Binder design notes: STAS/SEC14 domain-containing protein

The target is the STAS/SEC14 domain-containing protein from Rhizorhabdus dicambivorans.

Target sequence: MYEVDMTAALRHHMMEERSMSVTSGAYQLEFDPERQLLVVRMTGLWDSSTVRSYRTALVAQISSLKAGGRFPATIGALVDLREQAILPKDTAEAMQEVTENEWPTSNPAAVILSPSKIQKSQTGRMSVRLQNIAFFTEEQEALAWLKGYFAA
Starting minibinder: SKLERWLERLVADLEDSIDNPEEFESLYPAVLASQDAVVALLIRETREAGEAGESENAGEEIAELEALYRLYTGKFAAVYRKYLERKAERQ

This is the structural model for those sequences.
């Protein structure tokens, strides 16, 4: 069964039956050329296989931007974790490895969290090497921060 | 199941944090809230699939989700009681 795309699925992820199930950890990666942002939205229950899939997709997107001559100097990240379930410790450690190896430490990242204290702690640990990261509970605040970062 | 494995790993994370009150007191409410949100969403998705004729087993699947919810709520509560006992002994 197929569904017409919602925002999270606009990048032509063919709907498999149950692909919107929360037990299927998922992500959408989209480059926003107007804002110069890599937009990442994560959902569901993640495990190490989901992390590996995400890493492959992230690397491909970054490689595409590098081929266009725009990465890393002008690109920020908007990362929406509000629909992602909390990560067991082993999964959080795998995500830390991806973050540390694939995102340049000097590029800004704005992370949108649910108001969970543990999600904030996990995300902080996963991004400890990032020099320009900020956390928000509202997307508009994250976007404003990113805009201000590049305007300075 | 993937849900069951996720829940078991959260039980283990809670058990590993019993002697770290700052970590435990942060993790426990997040685990409960996350369990509630995930199970509620799965039940809603299962019901909608059954109503749309896309699942012939929706009632049984919901009963299984409710049983897992009760089982793991009990396991989380048991770890919390152990935490409270250890906290009382430290005082």
């Amino acid at each position: 069964m197929y569904e017409v795309d919602m925002t999270a699925a606009l990048r032509h992820h063919m709907m498999e039956e149950r692909s919107m199930s929360v037990t299927s950890g998922a992500y959408q990666l989209e480059f926003d050329p107007e804002r110069q942002l890599l937009v990442v939205r994560m959902t569901g229950l993640w495990d190490s296989s989901t992390v590996r899939s995400y890493r492959t997709a992230l690397v491909a997107q970054i490689s595409s931007l590098k081929a266009g001559g725009r990465f890393p100097a002008t690109i920020g990240a908007l990362v929406d974790l509000r629909e992602q379930a909390i990560l067991p410790k082993d999964t959080a450690e795998a995500m830390q490895e991806v973050t540390e190896n694939e995102w340049p430490t000097s590029n800004p990242a704005a992370v949108i969290l649910s108001p969970s204290k543990i999600q904030k702690s996990q995300t902080g640990r996963m991004s400890v090497r990032l020099q320009n990261i900020a956390f928000f509970t509202e997307e508009q605040e994250a976007l404003a921060w990113l805009k201000g970062y590049f305007a300075a | 199941s993937k849900l069951e494995r996720w829940l078991e790993r959260l039980v283990a994370d809670l058990e590993d944090s019993i002697d770290n009150p700052e970590e435990f007191e942060s993790l426990y409410p997040a685990v409960l809230a996350s369990q509630d949100a995930v199970v509620a969403l799965l039940i809603r998705e299962t019901r909608e699939a059954g109503e749309a004729g896309e699942s012939e087993n929706a009632g049984e699947e919901i009963a299984e989700l409710e049983a897992l919810y009760r089982l793991y709520t009990g396991k989380f509560a048991a770890v919390y009681r152990k935490y409270l006992e250890r906290k009382a002994e430290r005082q």

Structures and binding outcomes alike are computed here, not measured.

1. The first mutant carries K2R, L10M and A49D. It ranks lower than the starting design, which stays the best design so far. In that design, K2 on helix 1 forms a salt bridge with the target's D47, hydrogen-bonds to the backbone of T23 and rests against T23. R2 keeps the salt bridge but trades T23 for L45, while M10 still covers the target's I86 and P88, as L10 did. A49D, on helix 2, has no steady contact before or after. The pose shifts too, and R9 loses its hydrogen bond to T91. The hydrogen bond lost at position 2 may be part of the cost.

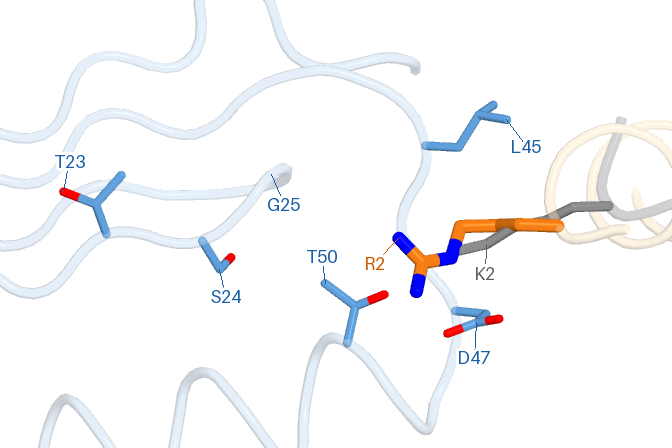
K2R in orange over the old lysine in gray, with the target's T23, S24, G25, L45, D47 and T50 in blue. Only one of the repeated predictions is pictured each time, with dashes for its possible hydrogen bonds; the text goes by what most predictions agree on, which may be fewer bonds.

2. The next mutant combines R9Y, A30I and E45D. It is predicted to bind far more weakly, so the best design so far is unchanged. There, R9 on helix 1 lies against the target's P88, pairs with D90 and hydrogen-bonds to T91. On helix 2, A30 touches I118 and E45 grazes M20, S21 and V22. The model cannot place this mutant with confidence, so its new contacts are unknown. Tyrosine's lack of positive charge would cost the D90 salt bridge, a possible factor among three changes.

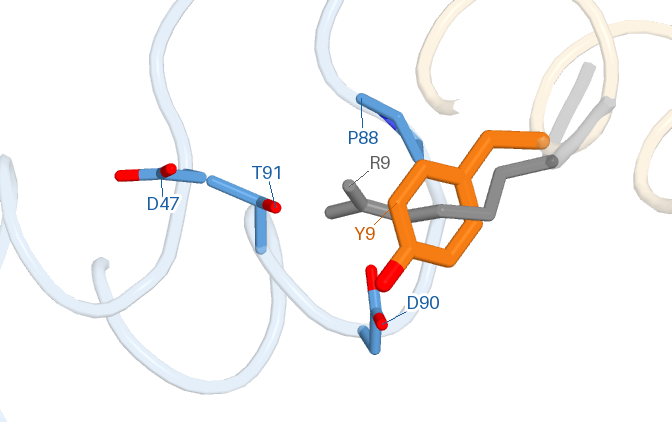
R9Y laid onto the earlier design's pose, near the target's D47, P88, D90 and T91.

3. This mutant has W6I, L42H and E54I. It ranks far lower and is not carried forward. W6, on helix 1, packs against the target's L45, A85 and P88 and hydrogen-bonds to the backbone of I86. L42, on helix 2, covers V22 and T23, while E54 sits in a loop without steady contact. No reliable pose emerges for the mutant. Isoleucine is smaller than tryptophan and cannot make a side-chain hydrogen bond, which probably hurts, though the changes are not separated.

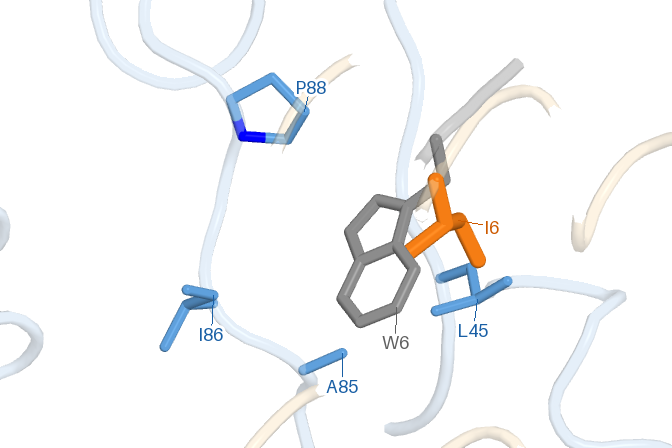
W6I laid onto the earlier design's pose, with the target's L45, A85, I86 and P88.

4. A single change, D13E, makes up this mutant. It is predicted to bind far worse, and the best design so far keeps D13. That aspartate, on helix 1, hydrogen-bonds to the backbone of the target's K89 and packs against the same residue. With glutamate, the predicted pose loses its reliability. The charge is the same and only the length differs, so the site seems to have little tolerance for a longer acid.

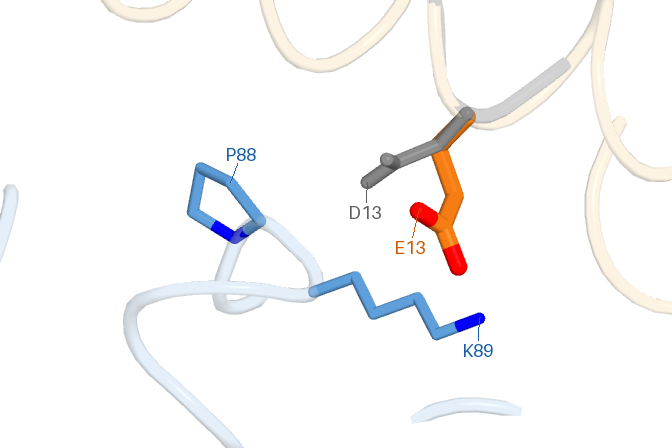
D13E laid onto the earlier design's pose, beside the target's P88 and K89.

5. Three helix 2 changes come together here: S34D, L41I and L42I. The mutant is predicted to bind more weakly, and none of them is kept. D34 still packs on the target's I86, as S34 does, and adds a hydrogen bond to its backbone. I41 loses contact with V22, and I42 moves from V22 and T23 to V4. The pose shifts, and R9 no longer hydrogen-bonds to T91. With gains and losses mixed, the contacts do not show which change matters most.

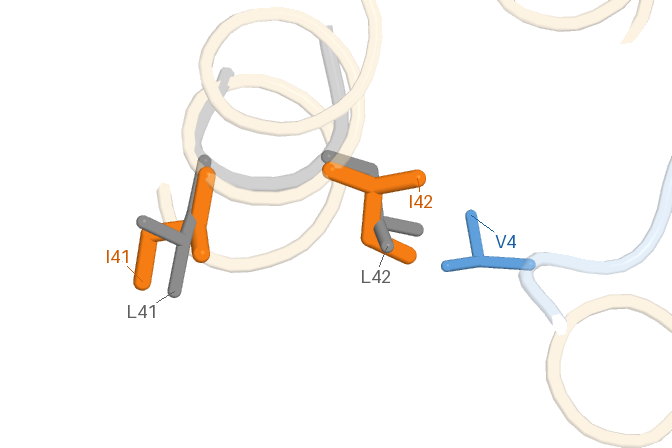
L41I and L42I, with the old binder laid onto the new pose, near the target's V4.

6. The changes in this mutant are R9E, A30V and G74A. Together they are predicted to weaken binding greatly, leaving the best design so far in place. R9 pairs with the target's D90, A30 touches I118, and G74 on helix 3 has no steady contact. The mutant's pose is too uncertain to read. Glutamate would put a negative charge near D90, where repulsion is a likely problem, but A30V and G74A may also contribute.

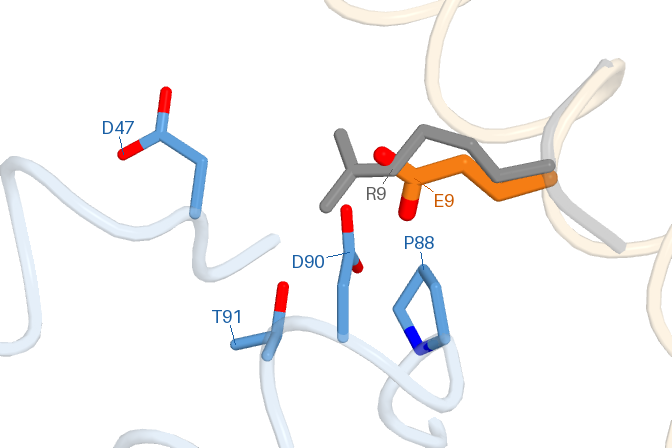
R9E laid onto the earlier design's pose, with the target's D47, P88, D90 and T91.

7. Here the mutant takes L10N, L41T and E45Y. It ranks far lower, and the best design so far stands. L10 packs on the target's I86 and P88, L41 packs on V22, and E45 only brushes M20, S21 and V22. The model finds no dependable placement for the replacements. Polar asparagine is probably a poor substitute for leucine against I86 and P88, although the other two changes could share the blame.

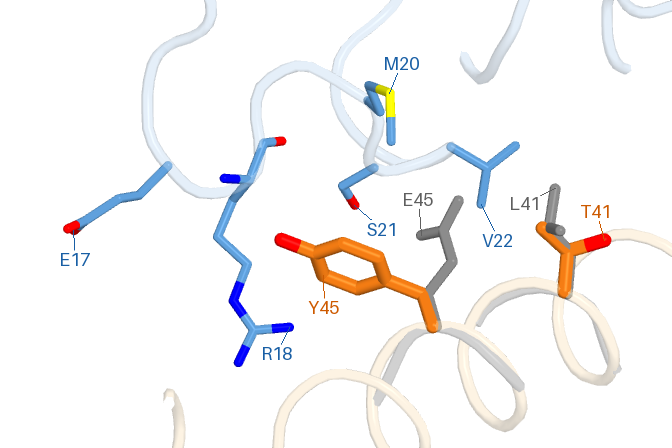
L41T and E45Y laid onto the earlier design's pose, around the target's E17, R18, M20, S21 and V22.

8. This mutant pairs K2Q and L3M on helix 1 with L42Y on helix 2. It is predicted to bind far worse and is set aside. Unlike several earlier mutants, it has a readable pose, though a shifted one. Q2 hydrogen-bonds to the backbone of the target's L45 and packs there, M3 also packs on L45, and Y42 leaves V22 and T23 for L45. L41 loses V22. Neutral glutamine cannot keep lysine's salt bridge with D47, a plausible part of the loss.

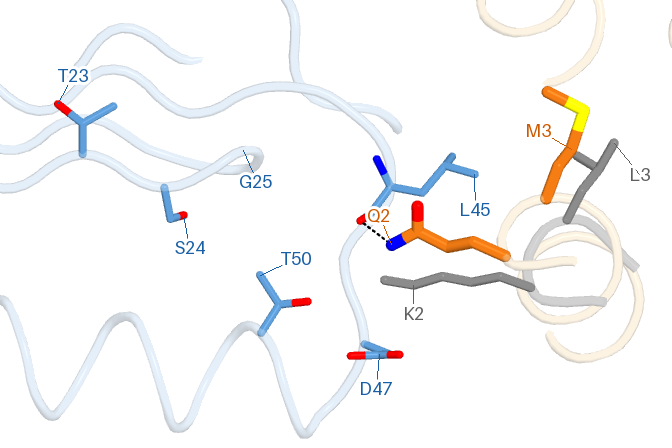
K2Q and L3M, with the target's T23, S24, G25, L45, D47 and T50.

9. D13E returns, now with S26L and S34Y. The mutant is predicted to bind far more weakly, and the best design so far does not change. D13 holds the backbone of the target's K89, S26 lightly touches I118, and S34 packs on I86. Again the pose cannot be trusted. D13E alone has already given an equally poor class of result, so this mutant says little about S26L or S34Y.

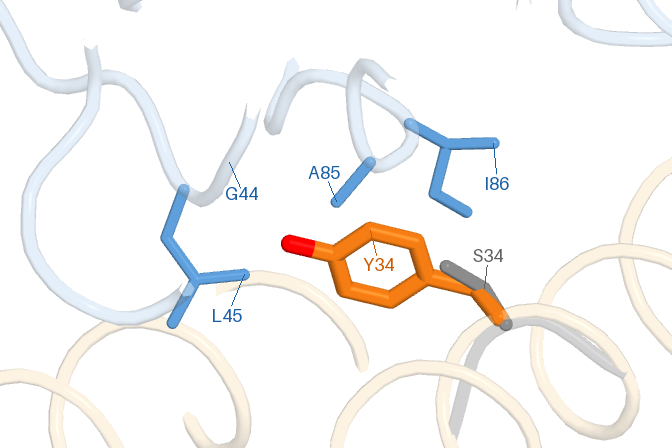
S34Y laid onto the earlier design's pose, near the target's G44, L45, A85 and I86.

10. W6Y, R9E and E54D form the next mutant. It ranks far lower, and W6, R9 and E54 all remain. W6 fills the space beside the target's L45, A85 and P88 and bonds to the backbone of I86; R9 pairs with D90; E54 has no steady contact. The mutant's placement is unreliable. Tyrosine is aromatic but smaller than tryptophan, so lost packing is possible, though R9E clouds the comparison.

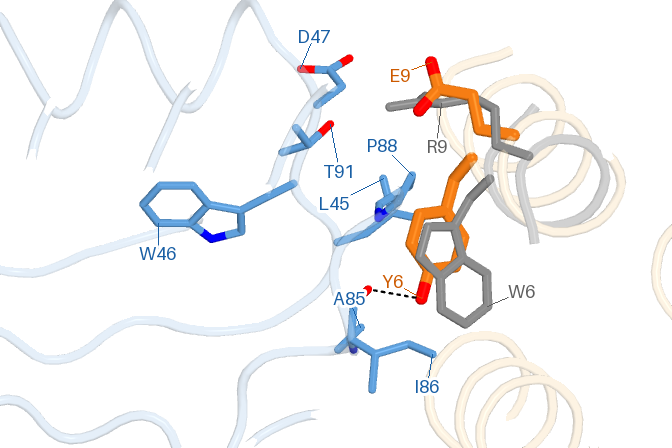
W6Y and R9E, with the target's L45, W46, D47, A85, I86, P88 and T91.

11. This mutant joins L10R, A30F and E54S. It is predicted to bind far worse, and the best design so far is retained. L10 rests on the target's I86 and P88, A30 meets I118, and loop residue E54 touches nothing steadily. The model gives no trustworthy pose. Both new side chains on the helices are larger than the ones they replace, so crowding is a reasonable suspicion, but not a proven one.

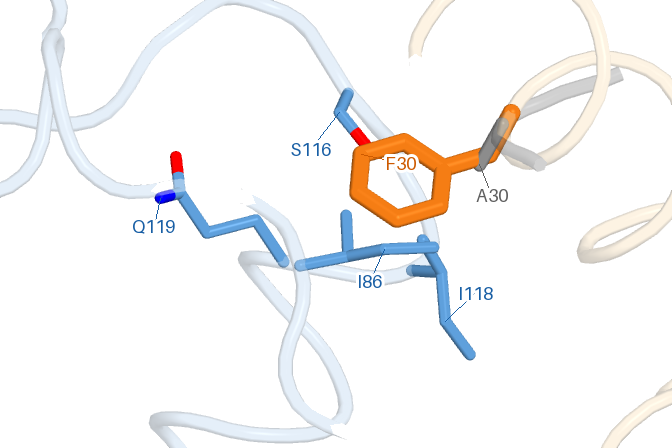
A30F laid onto the earlier design's pose, with the target's I86, S116, I118 and Q119.

12. The changes now are L42I, E45A and E61R. The mutant is predicted to bind far more weakly and is not kept. L42 packs on the target's V22 and T23, E45 barely reaches M20, S21 and V22, and E61 on helix 3 has no steady contact. The pose is not dependable, and the old contacts do not explain so large a drop from these three changes.

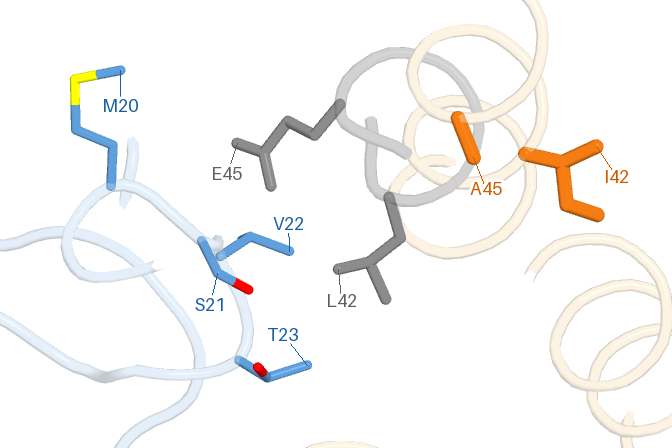
L42I and E45A laid onto the earlier design's pose, near the target's M20, S21, V22 and T23.

13. E4A and R9A on helix 1 combine with A37K on helix 2. This mutant ranks higher, so all three changes are carried forward. A9 gives up the bonds to the target's D90 and T91 but still packs on P88, and K37 gains a salt bridge with E83. Position 4 has no steady contact either way. As the pose shifts, K2 packs on L45 and D47 and S34 hydrogen-bonds to the backbone of I86, while L41 and L42 leave V22 and T23. The new opposite-charge pair at E83 may help, but the changes are not separated.

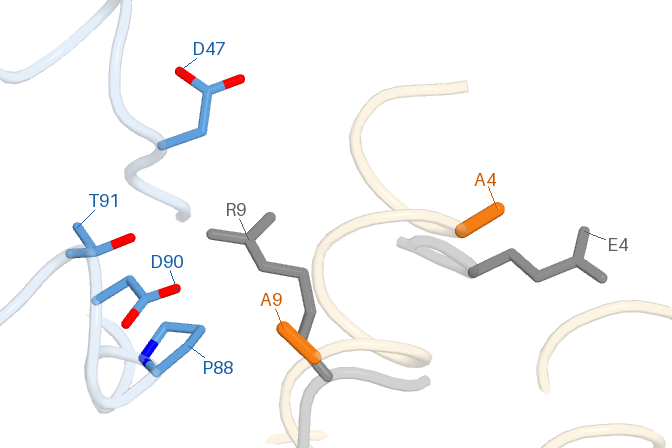
E4A and R9A, with the target's D47, P88, D90 and T91.

14. On this new background, the mutant has K2T, S26Y and S34L. It is predicted to bind far worse, and the best design so far stays put. K2 now hydrogen-bonds to T50 and to the backbone of the target's L45, and packs on L45 and D47. S34 bonds to the backbone of I86, and S26 slightly touches I118. The mutant has no reliable pose. Leucine cannot replace serine's side-chain hydrogen bond, one likely cost among several.

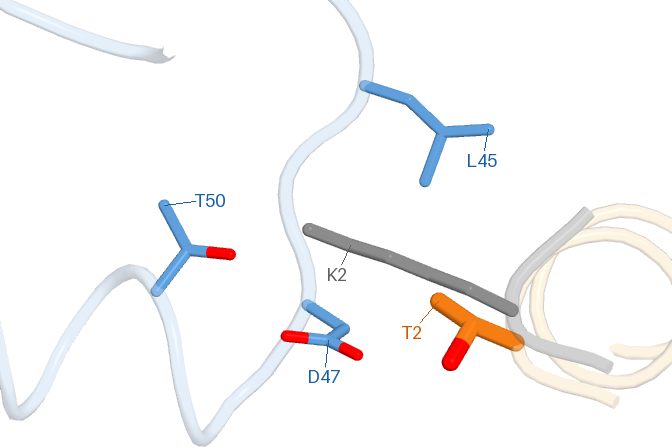
K2T laid onto the earlier design's pose, with the target's L45, D47 and T50.

15. Q35M, on helix 2, is the only change. It is predicted to strengthen binding, and M35 joins the best design so far. Neither Q35 nor M35 has steady contact with the target. The one visible gain is elsewhere: D13 now also packs on P88. How a residue away from the interface brings this about is not clear from the contacts.

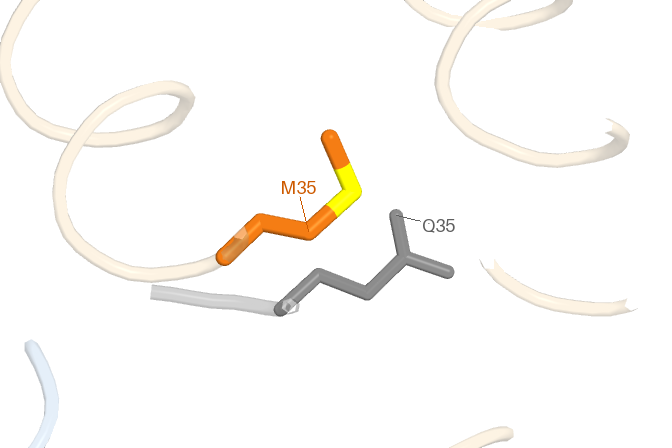
Q35M, with no target residue close enough to be drawn.

16. Three more helix 2 changes are tried together: K37E, V39F and L41K. The mutant is predicted to bind better, and all three are kept. This is surprising at position 37, where K37 has a salt bridge with the target's E83 and a hydrogen bond to the backbone of R82; E37 merely grazes S116. Positions 39 and 41 have no steady contact before or after. The contacts therefore do not explain the gain, nor show which change brings it.

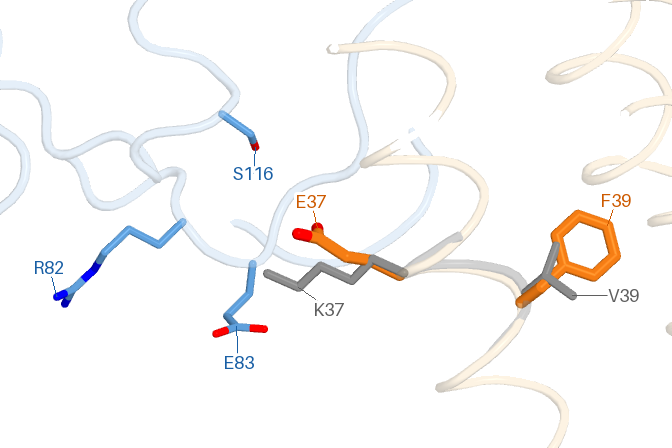
K37E and V39F, with the target's R82, E83 and S116.

17. A4E alone restores the starting residue at position 4 of helix 1. The mutant ranks about level with the best design so far, which keeps A4. Neither side chain has steady contact with the target, which fits the lack of a clear effect.

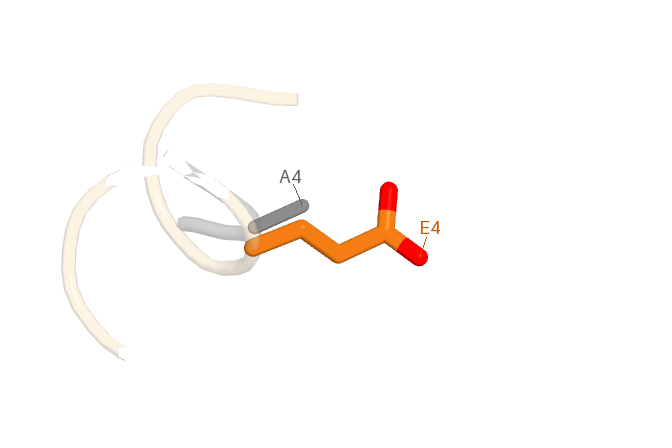
A4E, with no target residue close enough to be drawn.

18. The mutant here brings together L10V, A30S and S34Y. It is predicted to weaken binding greatly, and none of its changes is adopted. L10 packs on the target's I86 and P88, S34 hydrogen-bonds to the backbone of I86 and packs on it, and A30 lightly touches I86 and S116. The pose is again uncertain. Tyrosine is much bulkier than serine and may not fit beside I86, but the other changes could matter too.

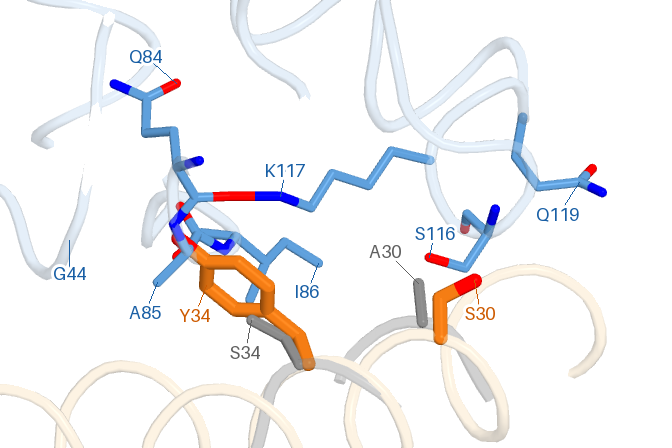
A30S and S34Y laid onto the earlier design's pose, near the target's G44, Q84, A85, I86, S116, K117 and Q119.

The overall best is the mutant from paragraph 16, with E4A, R9A, Q35M, A37E, V39F and L41K relative to the start. It is predicted to bind far better than the starting design.

Final design: SKLARWLEALVADLEDSIDNPEEFESLYPAVLASMDEVFAKLIRETREAGEAGESENAGEEIAELEALYRLYTGKFAAVYRKYLERKAERQ

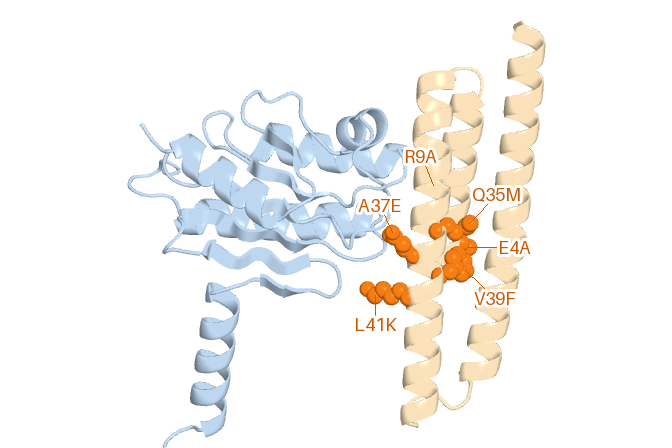
The whole final complex, with the target in pale blue, the binder in pale orange and the side chains that differ from the start as orange spheres.

What this target wants, as far as the predictions show, is a compact set of contacts made mostly by helix 1. They favor tryptophan at W6, against the target's L45, A85 and P88 and the backbone of I86; isoleucine and tyrosine both appear only in much weaker mutants. They favor aspartate at D13, bonded to the backbone of K89, and this is the firmest lesson, because D13E fails in the model on its own. Lysine suits position 2, near L45, D47 and T50, while arginine, glutamine and threonine all come in lower-ranked groups. Leucine suits L10, over I86 and P88; methionine keeps those contacts but sits in a weaker mutant, and asparagine, arginine and valine sit in much weaker ones.

On helix 2, a small serine at S34 is favored beside I86, with aspartate, leucine and tyrosine all in weaker groups. V38 packs on L45 but is never varied. Small alanine is kept at A30, where every larger residue tried belongs to a far weaker group.

Position 9 tolerates alanine against P88, so its salt bridge with D90 is not essential in the model; glutamate there is best avoided. Away from steady contact, Q35M helps for reasons the contacts leave open, and position 4 matters little. Most other lessons come from combined changes and deserve single-change tests.